The target is a DUF2171 domain-containing protein from Acinetobacter, or possibly one domain of it: MTTINVENIKSHADVIASCGTKVGEVDHLQGSDQIKLTKHGDGHHHLIPVSWVGEITDNKIVLTKDSQEVKDTWVEV

The starting binder is a nanobody (VHH) of 123 residues: EVQLVESGGGLVQPGGSLRLSCAASGFSLRYAGLSWVRQAPGKGLEWIGTIYILGKTHYNPSLKSLVTISRDNSKNTLYLQMNSLRAEDTATYYCAADSYLYDYSSGESAAYWGQGTTVTVSS

The two are predicted to dock like this:
């Protein structure tokens, strides 16, 4: 399976960086290509591209980037 | 209860090989980043390597040619294969796991450590 089905990106799914660190939960898809994460402890939401998703299993979304790369490059909203 | 238990340590001759195991219970290794770390007598902790969820491995460059990390998700077990062992590889070997079970809003994960298994390389 080389294509991610965006319909499988469900609200409240855990979003886990490749290193194993949880970086958030899905709030909703924003448009066709962004995932909005629920409000972080700092009071902000974050956007990550769907293109970072490597695997979706057991209602968990595993990213291809590690937590440092995610936190360095995700968009704060 | 989350638990990591290392096994497979013991006495081995120089030039020998050994495979260590780290069995996990209370959580699934499938969604954890997994590491091996060692501590030689009287020394600090030395990172050996880490295997990421999707299978990519990262190794301490000084050890890369001697070690291989793998896991078997069906057995919930992490492995460390060590080859060409030398006296300086004598240490207690620990496995560690970062768990995603903690508060995601802060970006923190818990690290769990095993008790360690001792490897002695001696003639």
């Amino acid at each position: 399976m080389t294509t991610i089905n965006v319909e499988n990106i469900k609200s409240h799914a855990d979003v886990i960086a490749s290193c194993g660190t949880k970086v958030g939960e899905v709030d909703h898809l924003q448009g066709s290509d962004q995932i909005k994460l629920t409000k972080h402890g700092d009071g902000h939401h974050h956007l990550i591209p769907v293109s970072w998703v490597g695997e979706i299993t057991d209602n968990k979304i595993v990213l291809t980037k590690d937590s440092q790369e995610v936190k360095d490059t995700w968009v704060e909203v | 209860e989350v638990q990591l238990v290392e096994s497979g340590g013991g006495l081995v001759q120089p030039g020998g090989s050994l495979r260590l195991s780290c069995a996990a219970s209370g959580f699934s290794l499938r969604y954890a980043g997994l590491s091996w770390v060692r501590q030689a007598p009287g020394k600090g902790l030395e990172w050996i390597g880490t295997i990421y969820i999707l299978g990519k491995t990262h190794y301490n460059p000084s050890l890369k040619s001697l070690v291989t990390i793998s896991r078997d998700n069906s057995k919930n077990t992490l492995y460390l294969q060590m080859n060409s062992l030398r006296a300086e590889d004598t240490a207690t070997y620990y496995c560690a796991a970062d768990s995603y079970l903690y508060d995601y809003s802060s970006g923190e994960s818990a690290a769990y450590w095993g008790q360690g298994t001792t490897v002695t390389v001696s003639s």

The site combines a target loop, Ala17 to Lys22, with strand residues including Ile16, Glu55, Lys60 and Val62. Binder Gly33 and Ile53 form backbone-to-backbone hydrogen bonds with the loop, binder Arg30 makes a salt bridge with target Glu55, and binder Leu54 rests against target Glu55, Val62 and Thr64. Numbering runs sequentially along each chain and follows no antibody scheme. Nothing here is measured; every structure and outcome is a prediction.

What would you expect from applying p.Tyr100Glu to the binder? Expect weaker binding. In CDR3, Tyr100 lies against target Asp14, Ile16, Lys22 and Lys60 and hydrogen-bonds to Lys60, whereas the mutant cannot be placed reliably. Glutamate might seem to suit two lysines, but it probably cannot replace the ring's broad surface, and target Asp14 may repel it.

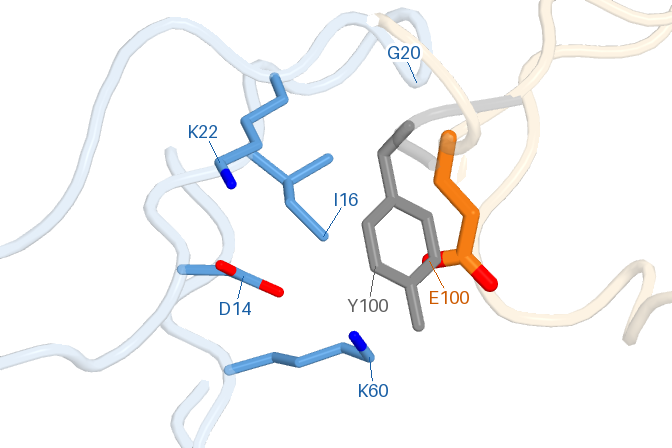
The p.Tyr100Glu mutation is shown with the old side chain gray, the new one orange, and target Asp14, Ile16, Lys22 and Lys60 blue. Only one of the repeated predictions is pictured each time, with dashes for its possible hydrogen bonds; only those that persist from model to model count as bonds in the text.

Would p.Gly33Lys + p.Ile53His be predicted to bind better or worse than the best design so far? Worse, with no dependable pose. Originally, Gly33 in CDR1 pairs with the backbone of target Cys19, while Ile53 in CDR2 pairs with target Ser18 and packs against Ser18, Gly20 and Val62. Bulkier polar side chains may crowd this close approach, though neither mutation is tested alone.

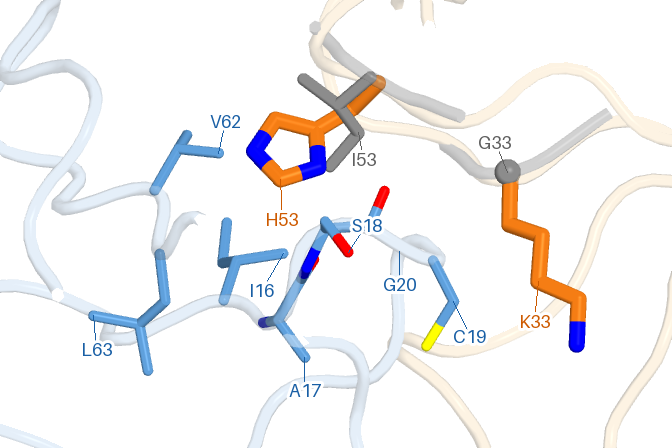
The p.Gly33Lys + p.Ile53His mutant is laid onto the earlier pose beside target Ser18, Cys19, Gly20 and Val62.

Suppose you swap in p.Tyr52Leu + p.Tyr104Trp. Is that an upgrade? No, a predicted downgrade. Binder Tyr52 contacts target Ser18, Cys19 and Asp66, hydrogen-bonding to the last, and binder Tyr104 rests on target Gly24. Leucine lacks the hydroxyl and tryptophan needs more room, but the mutant's placement is too uncertain to say which matters.

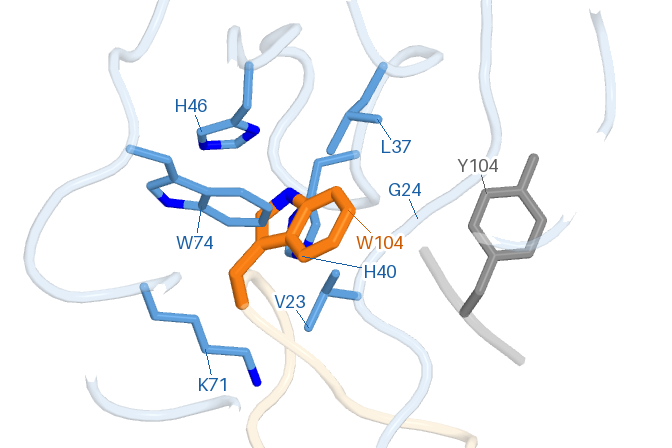
The p.Tyr104Trp mutation is overlaid on the earlier pose near target Val23, Gly24, His40 and Trp74.

What verdict would you give p.Gly107Asp? Neutral; predicted binding is about flat, so the starting design stays. Gly107 in CDR3 only grazes target Thr21, Lys22 and His40, and aspartate finds no lasting partner, so little seems to be gained or lost.

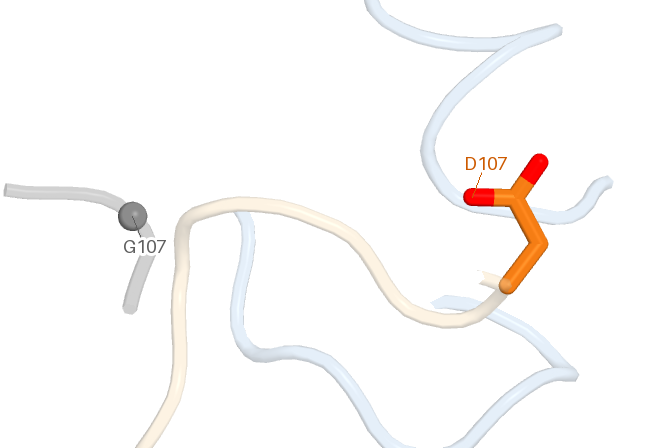
The p.Gly107Asp mutation is shown with the old binder laid onto the new pose and no target residue close enough to draw.

What would you expect from p.Tyr31Thr + p.Gly107Ser? Expect weaker binding. Tyr31 in CDR1 covers target Ile16, Asp58, Lys60 and Val62 and hydrogen-bonds to Thr57 and Asp58, while binder Gly107 is peripheral. The mutant has no trustworthy pose, but threonine's shorter reach is the likelier cause.

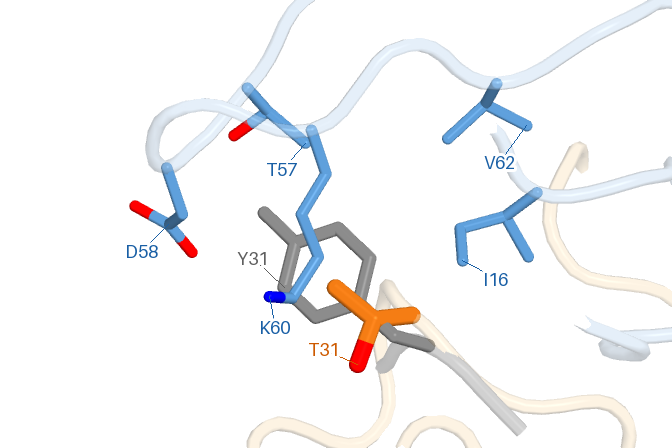
The p.Tyr31Thr mutation appears with target Ile16, Thr57, Asp58, Lys60 and Val62.

Would p.Tyr31Ala + p.Ile53Pro fare better or worse? Worse, by prediction, and its position on the target is unresolved. Alanine removes the binder's Tyr31 ring. Proline lacks a backbone NH and restricts the chain, so it could also disturb the pairing of binder Ile53 with target Ser18.

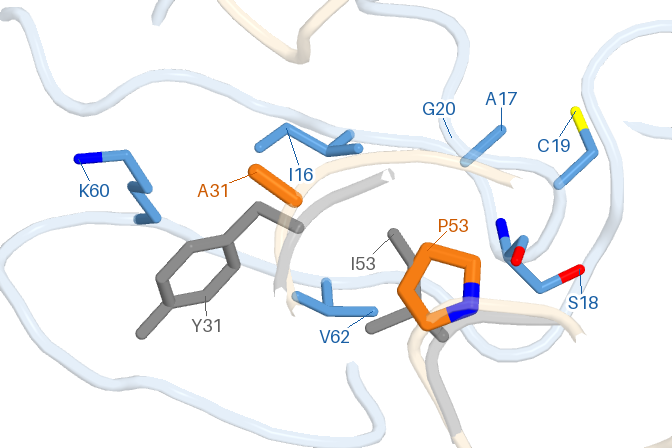
The p.Tyr31Ala + p.Ile53Pro mutant is set onto the earlier pose beside target Ile16, Ser18, Lys60 and Val62.

Suppose the change is p.Tyr31Gln + p.Tyr104Lys. Would that be an upgrade? No, it is computed to be a downgrade, without a convincing pose. Flexible polar chains replace two binder rings, one over target Ile16 and Val62 and the other on target Gly24. Lost packing is plausible, although Tyr31 has not been changed alone.

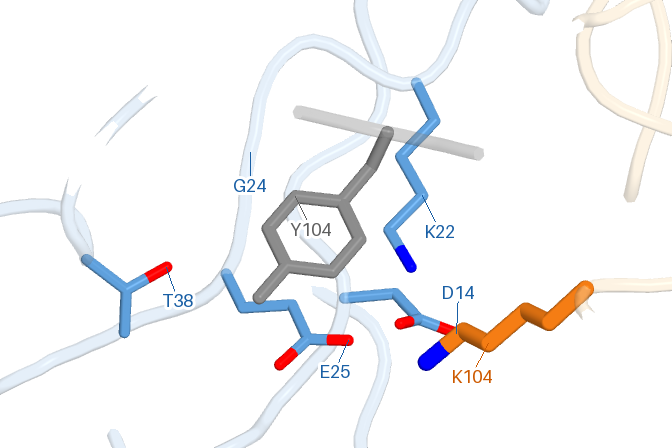
The p.Tyr104Lys mutation is overlaid on the earlier pose near target Asp14, Lys22, Gly24 and Glu25.

How would you judge p.Ile53Asn + p.Ser109Asn? Unfavourable; predicted binding goes down. Binder Ser109 merely brushes target Thr21, whereas binder Ile53 sits against the hydrophobic target Val62. A polar amide probably suits that spot poorly, but there is no reliable mutant pose to confirm it.

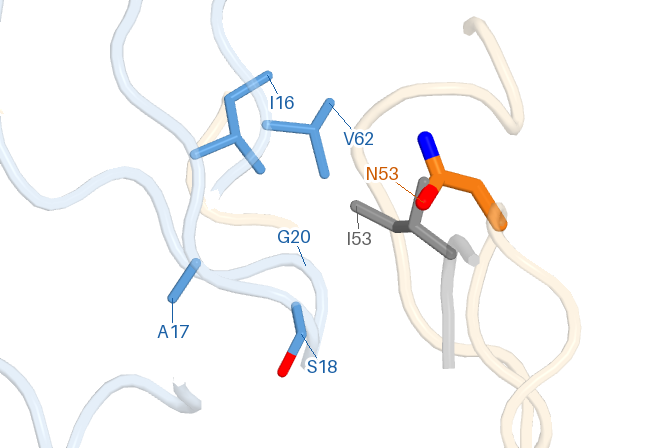
The p.Ile53Asn mutation is placed on the earlier pose with target Ile16, Ser18, Gly20 and Val62.

What would you expect if p.His58Asp + p.Asp98His were applied? Expect stronger binding; this mutant becomes the best design so far. Binder position 58, in CDR2, has no steady contact before or after. In CDR3, Asp98 hardly reaches target Gly20, but His98 packs against Gly20 and Thr21 and hydrogen-bonds to Thr21. That may outweigh binder Tyr52 losing its packing and hydrogen bond with target Asp66, though the two mutations cannot be credited separately.

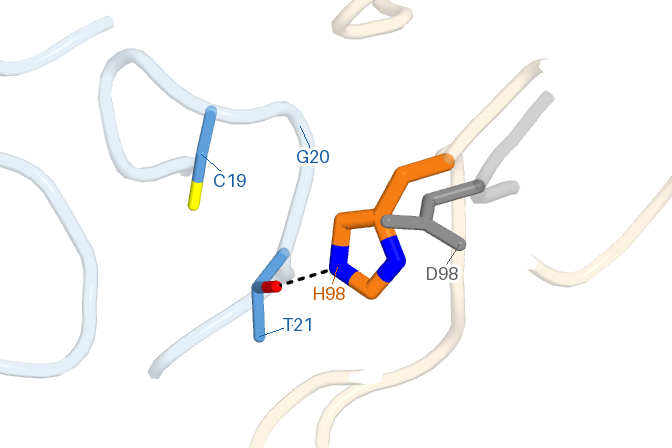
The p.Asp98His mutation is shown beside target Cys19, Gly20 and Thr21.

Would p.His98Asn do better or worse than this new design? Better, in the prediction, and it is carried forward. Asn98 gives up histidine's packing, keeps a hydrogen bond to target Thr21 and adds one to the backbone of target Cys19. Binder Ser109 also settles against Thr21. A compact amide, able both to donate and to accept hydrogen bonds, seems well matched to this loop.

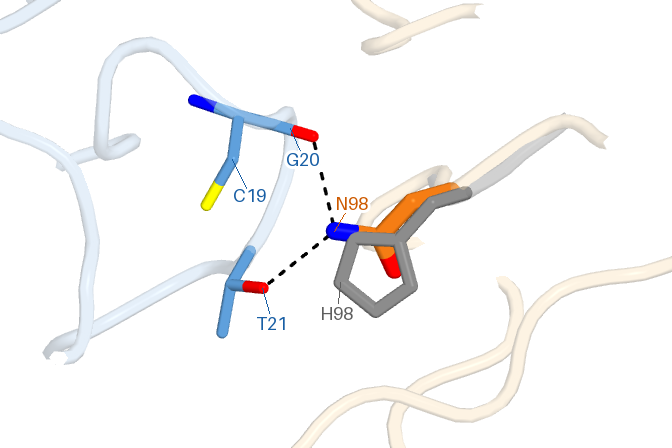
The p.His98Asn mutation faces target Cys19, Gly20 and Thr21.

Suppose you add p.Tyr102Phe + p.Ser106Asn. Is that an upgrade? Yes, a predicted upgrade, and both mutations are kept. In CDR3, neither ring at position 102 holds a steady target contact, and Asn106 loses serine's faint touch on target His40. Binder Ser109 also stops packing against target Thr21. The contacts do not explain this gain.

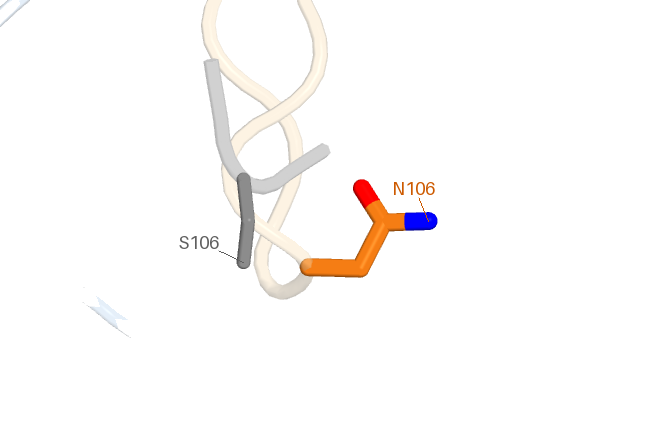
The p.Ser106Asn mutation is shown with the old binder laid onto the new pose and no target residue within drawing distance.

What verdict would you give p.Asn98His + p.Asn106Ser? Strongly unfavourable; predicted binding falls a long way. His98 leans on target Thr21 but makes neither of asparagine's hydrogen bonds, and binder position 106 has no steady partner either way. Binder Tyr100 gains a hydrogen bond to target Asp14, apparently too little to compensate.

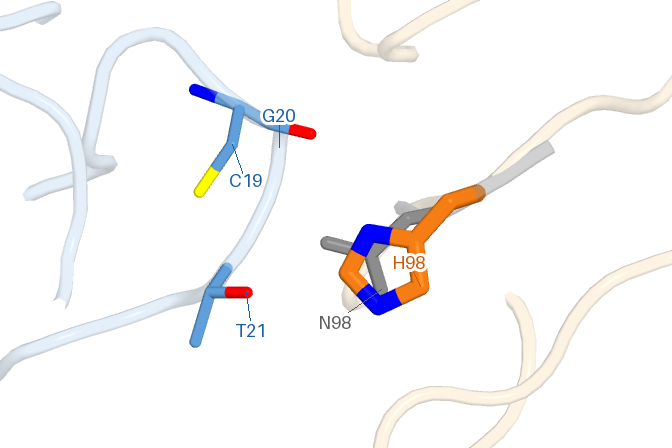
The p.Asn98His mutation is drawn with target Cys19, Gly20 and Thr21.

What would you expect from p.Leu29Ile + p.Asn98His? Expect weaker binding. Position 29 in CDR1 makes no lasting target contact with either side chain, while His98 only skims target Cys19, Gly20 and Thr21. Losing the two hydrogen bonds of binder Asn98 is the probable cost.

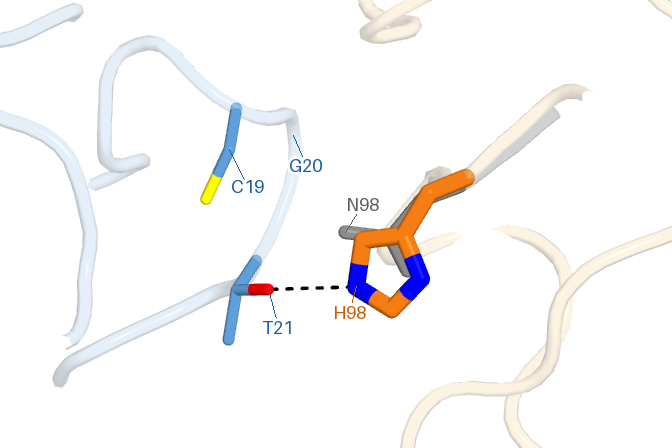
Target Cys19, Gly20 and Thr21 are shown next to the p.Asn98His mutation.

Would p.Asn98His alone be better or worse than the best design so far? Far worse, as modelled. His98 packs against target Gly20 and Thr21 and hydrogen-bonds to Thr21, but the bond to the Cys19 backbone is gone. Binder Tyr31 also loses its packing on target Lys60 and Val62. This isolates the preference for asparagine, and the Cys19 bond, absent from every histidine version, is a likely reason.

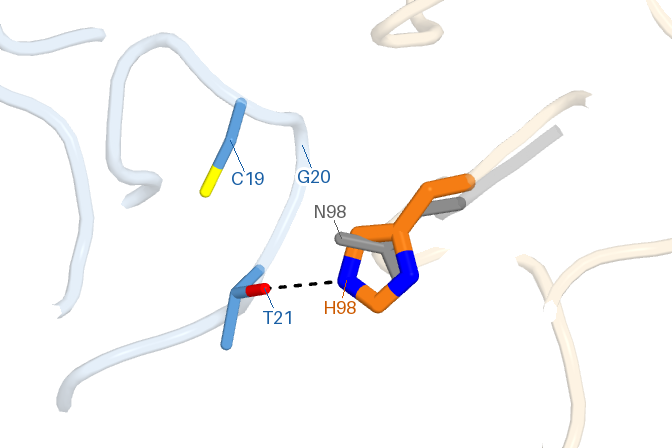
The lone p.Asn98His mutation appears with target Cys19, Gly20 and Thr21.

Suppose you swap in p.Ser99Val. Would that be an upgrade? No, a computed downgrade. Both side chains at this CDR3 position scarcely meet target Gly20. Elsewhere, binder Tyr100 gains a hydrogen bond to target Asp14, binder Tyr104 a backbone hydrogen bond to target Lys22, and binder Asn106 packing on target Val23. These additions leave the decline unexplained: more contacts need not mean a better design.

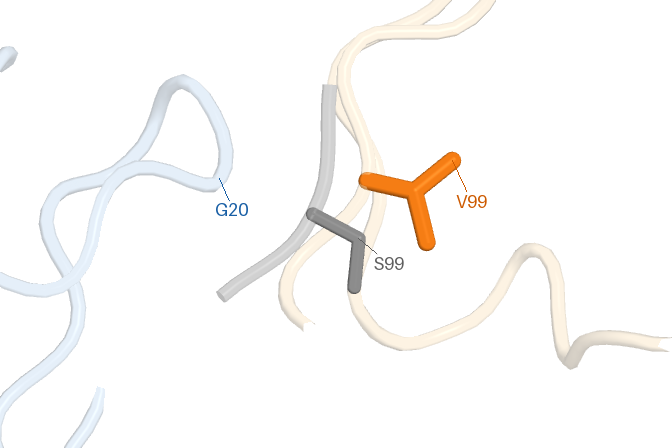
The p.Ser99Val mutation is shown beside target Gly20.

What is your verdict on p.Leu29Ile by itself? Neutral; predicted binding is roughly unchanged, and the mutation is not kept. Neither of these similar hydrophobic residues steadily engages the target, and a new hydrogen bond from binder Ser109 to target Thr21 brings no evident benefit.

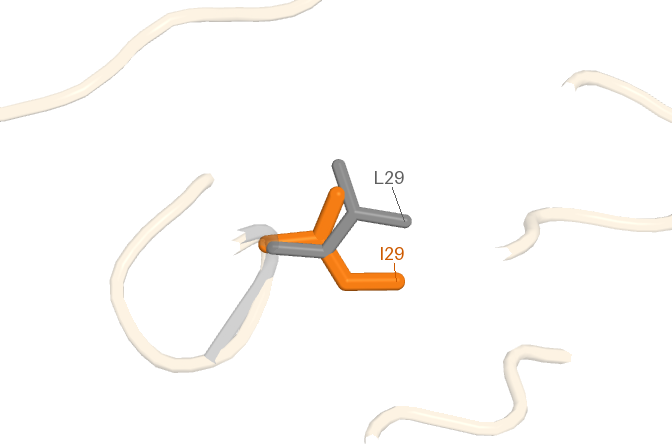
The p.Leu29Ile mutation is shown with no target residue near enough to draw.

What would you expect from p.Asn106Ser + p.Glu108Tyr? Expect weaker binding. Binder position 106 still lacks a steady contact. Glu108 has none either, while its replacement tyrosine just brushes target His40 and Lys71, and binder Ser109 gains a hydrogen bond to target Thr21. The contacts offer no clear cause, and either mutation could be responsible.

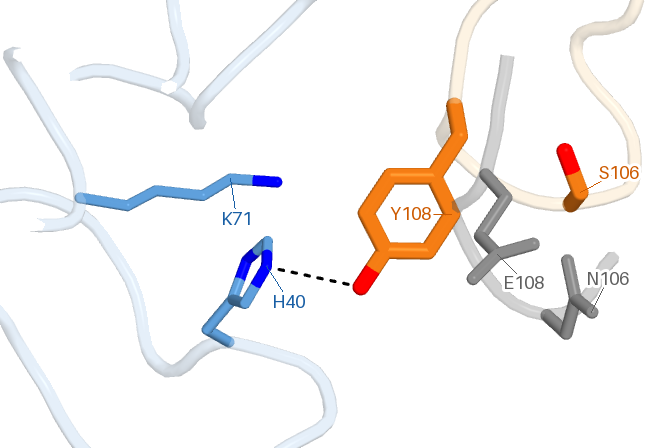
The p.Asn106Ser + p.Glu108Tyr mutant is drawn with target His40 and Lys71.

The best design overall carries p.His58Asp + p.Asp98Asn + p.Tyr102Phe + p.Ser106Asn relative to the start. It is predicted to bind far better, and its interface is modelled with confidence. Its sequence is: EVQLVESGGGLVQPGGSLRLSCAASGFSLRYAGLSWVRQAPGKGLEWIGTIYILGKTDYNPSLKSLVTISRDNSKNTLYLQMNSLRAEDTATYYCAANSYLFDYSNGESAAYWGQGTTVTVSS

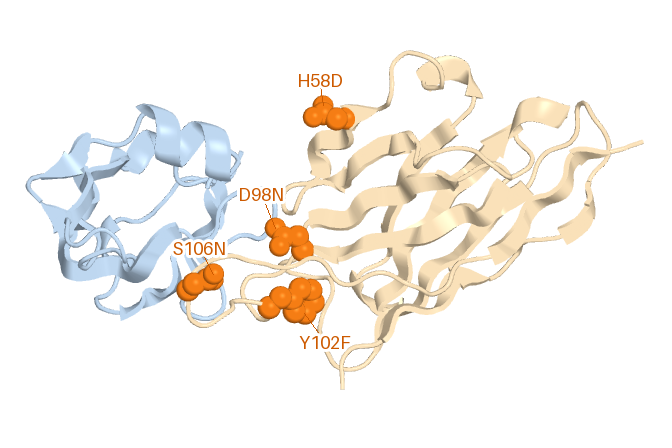
The whole final complex shows the target in pale blue, the binder in pale orange, and side chains that differ from the start as orange spheres.

For this target, the predictions favour a binder that hydrogen-bonds along the loop backbone: binder Ile53 to target Ser18, binder Gly33 to target Cys19 and, in the final design, binder Tyr100 to target Gly20. The clearest side-chain preference is for asparagine over histidine at binder position 98, where the small neutral amide reaches both the Cys19 backbone and Thr21 of the target.

Around that core, they favour keeping aromatic rings at binder positions 31 and 100, beside target Lys60, and at 52, over the loop. Hydrophobic binder Ile53 and Leu54 cover target Val62, and binder Arg30 pairs with target Glu55, though Arg30 and Leu54 are never varied. Binder Phe102 and Asn106 are favoured as a pair, for no visible reason, and binder Asp58 has no separately established role.

The predictions argue against glutamate at binder position 100, a return to histidine at 98 and valine at 99. Less certainly, because the evidence comes from paired mutations, they also discourage removing the rings at 31 and 52, adding bulk at 33, or putting proline or a polar side chain at 53.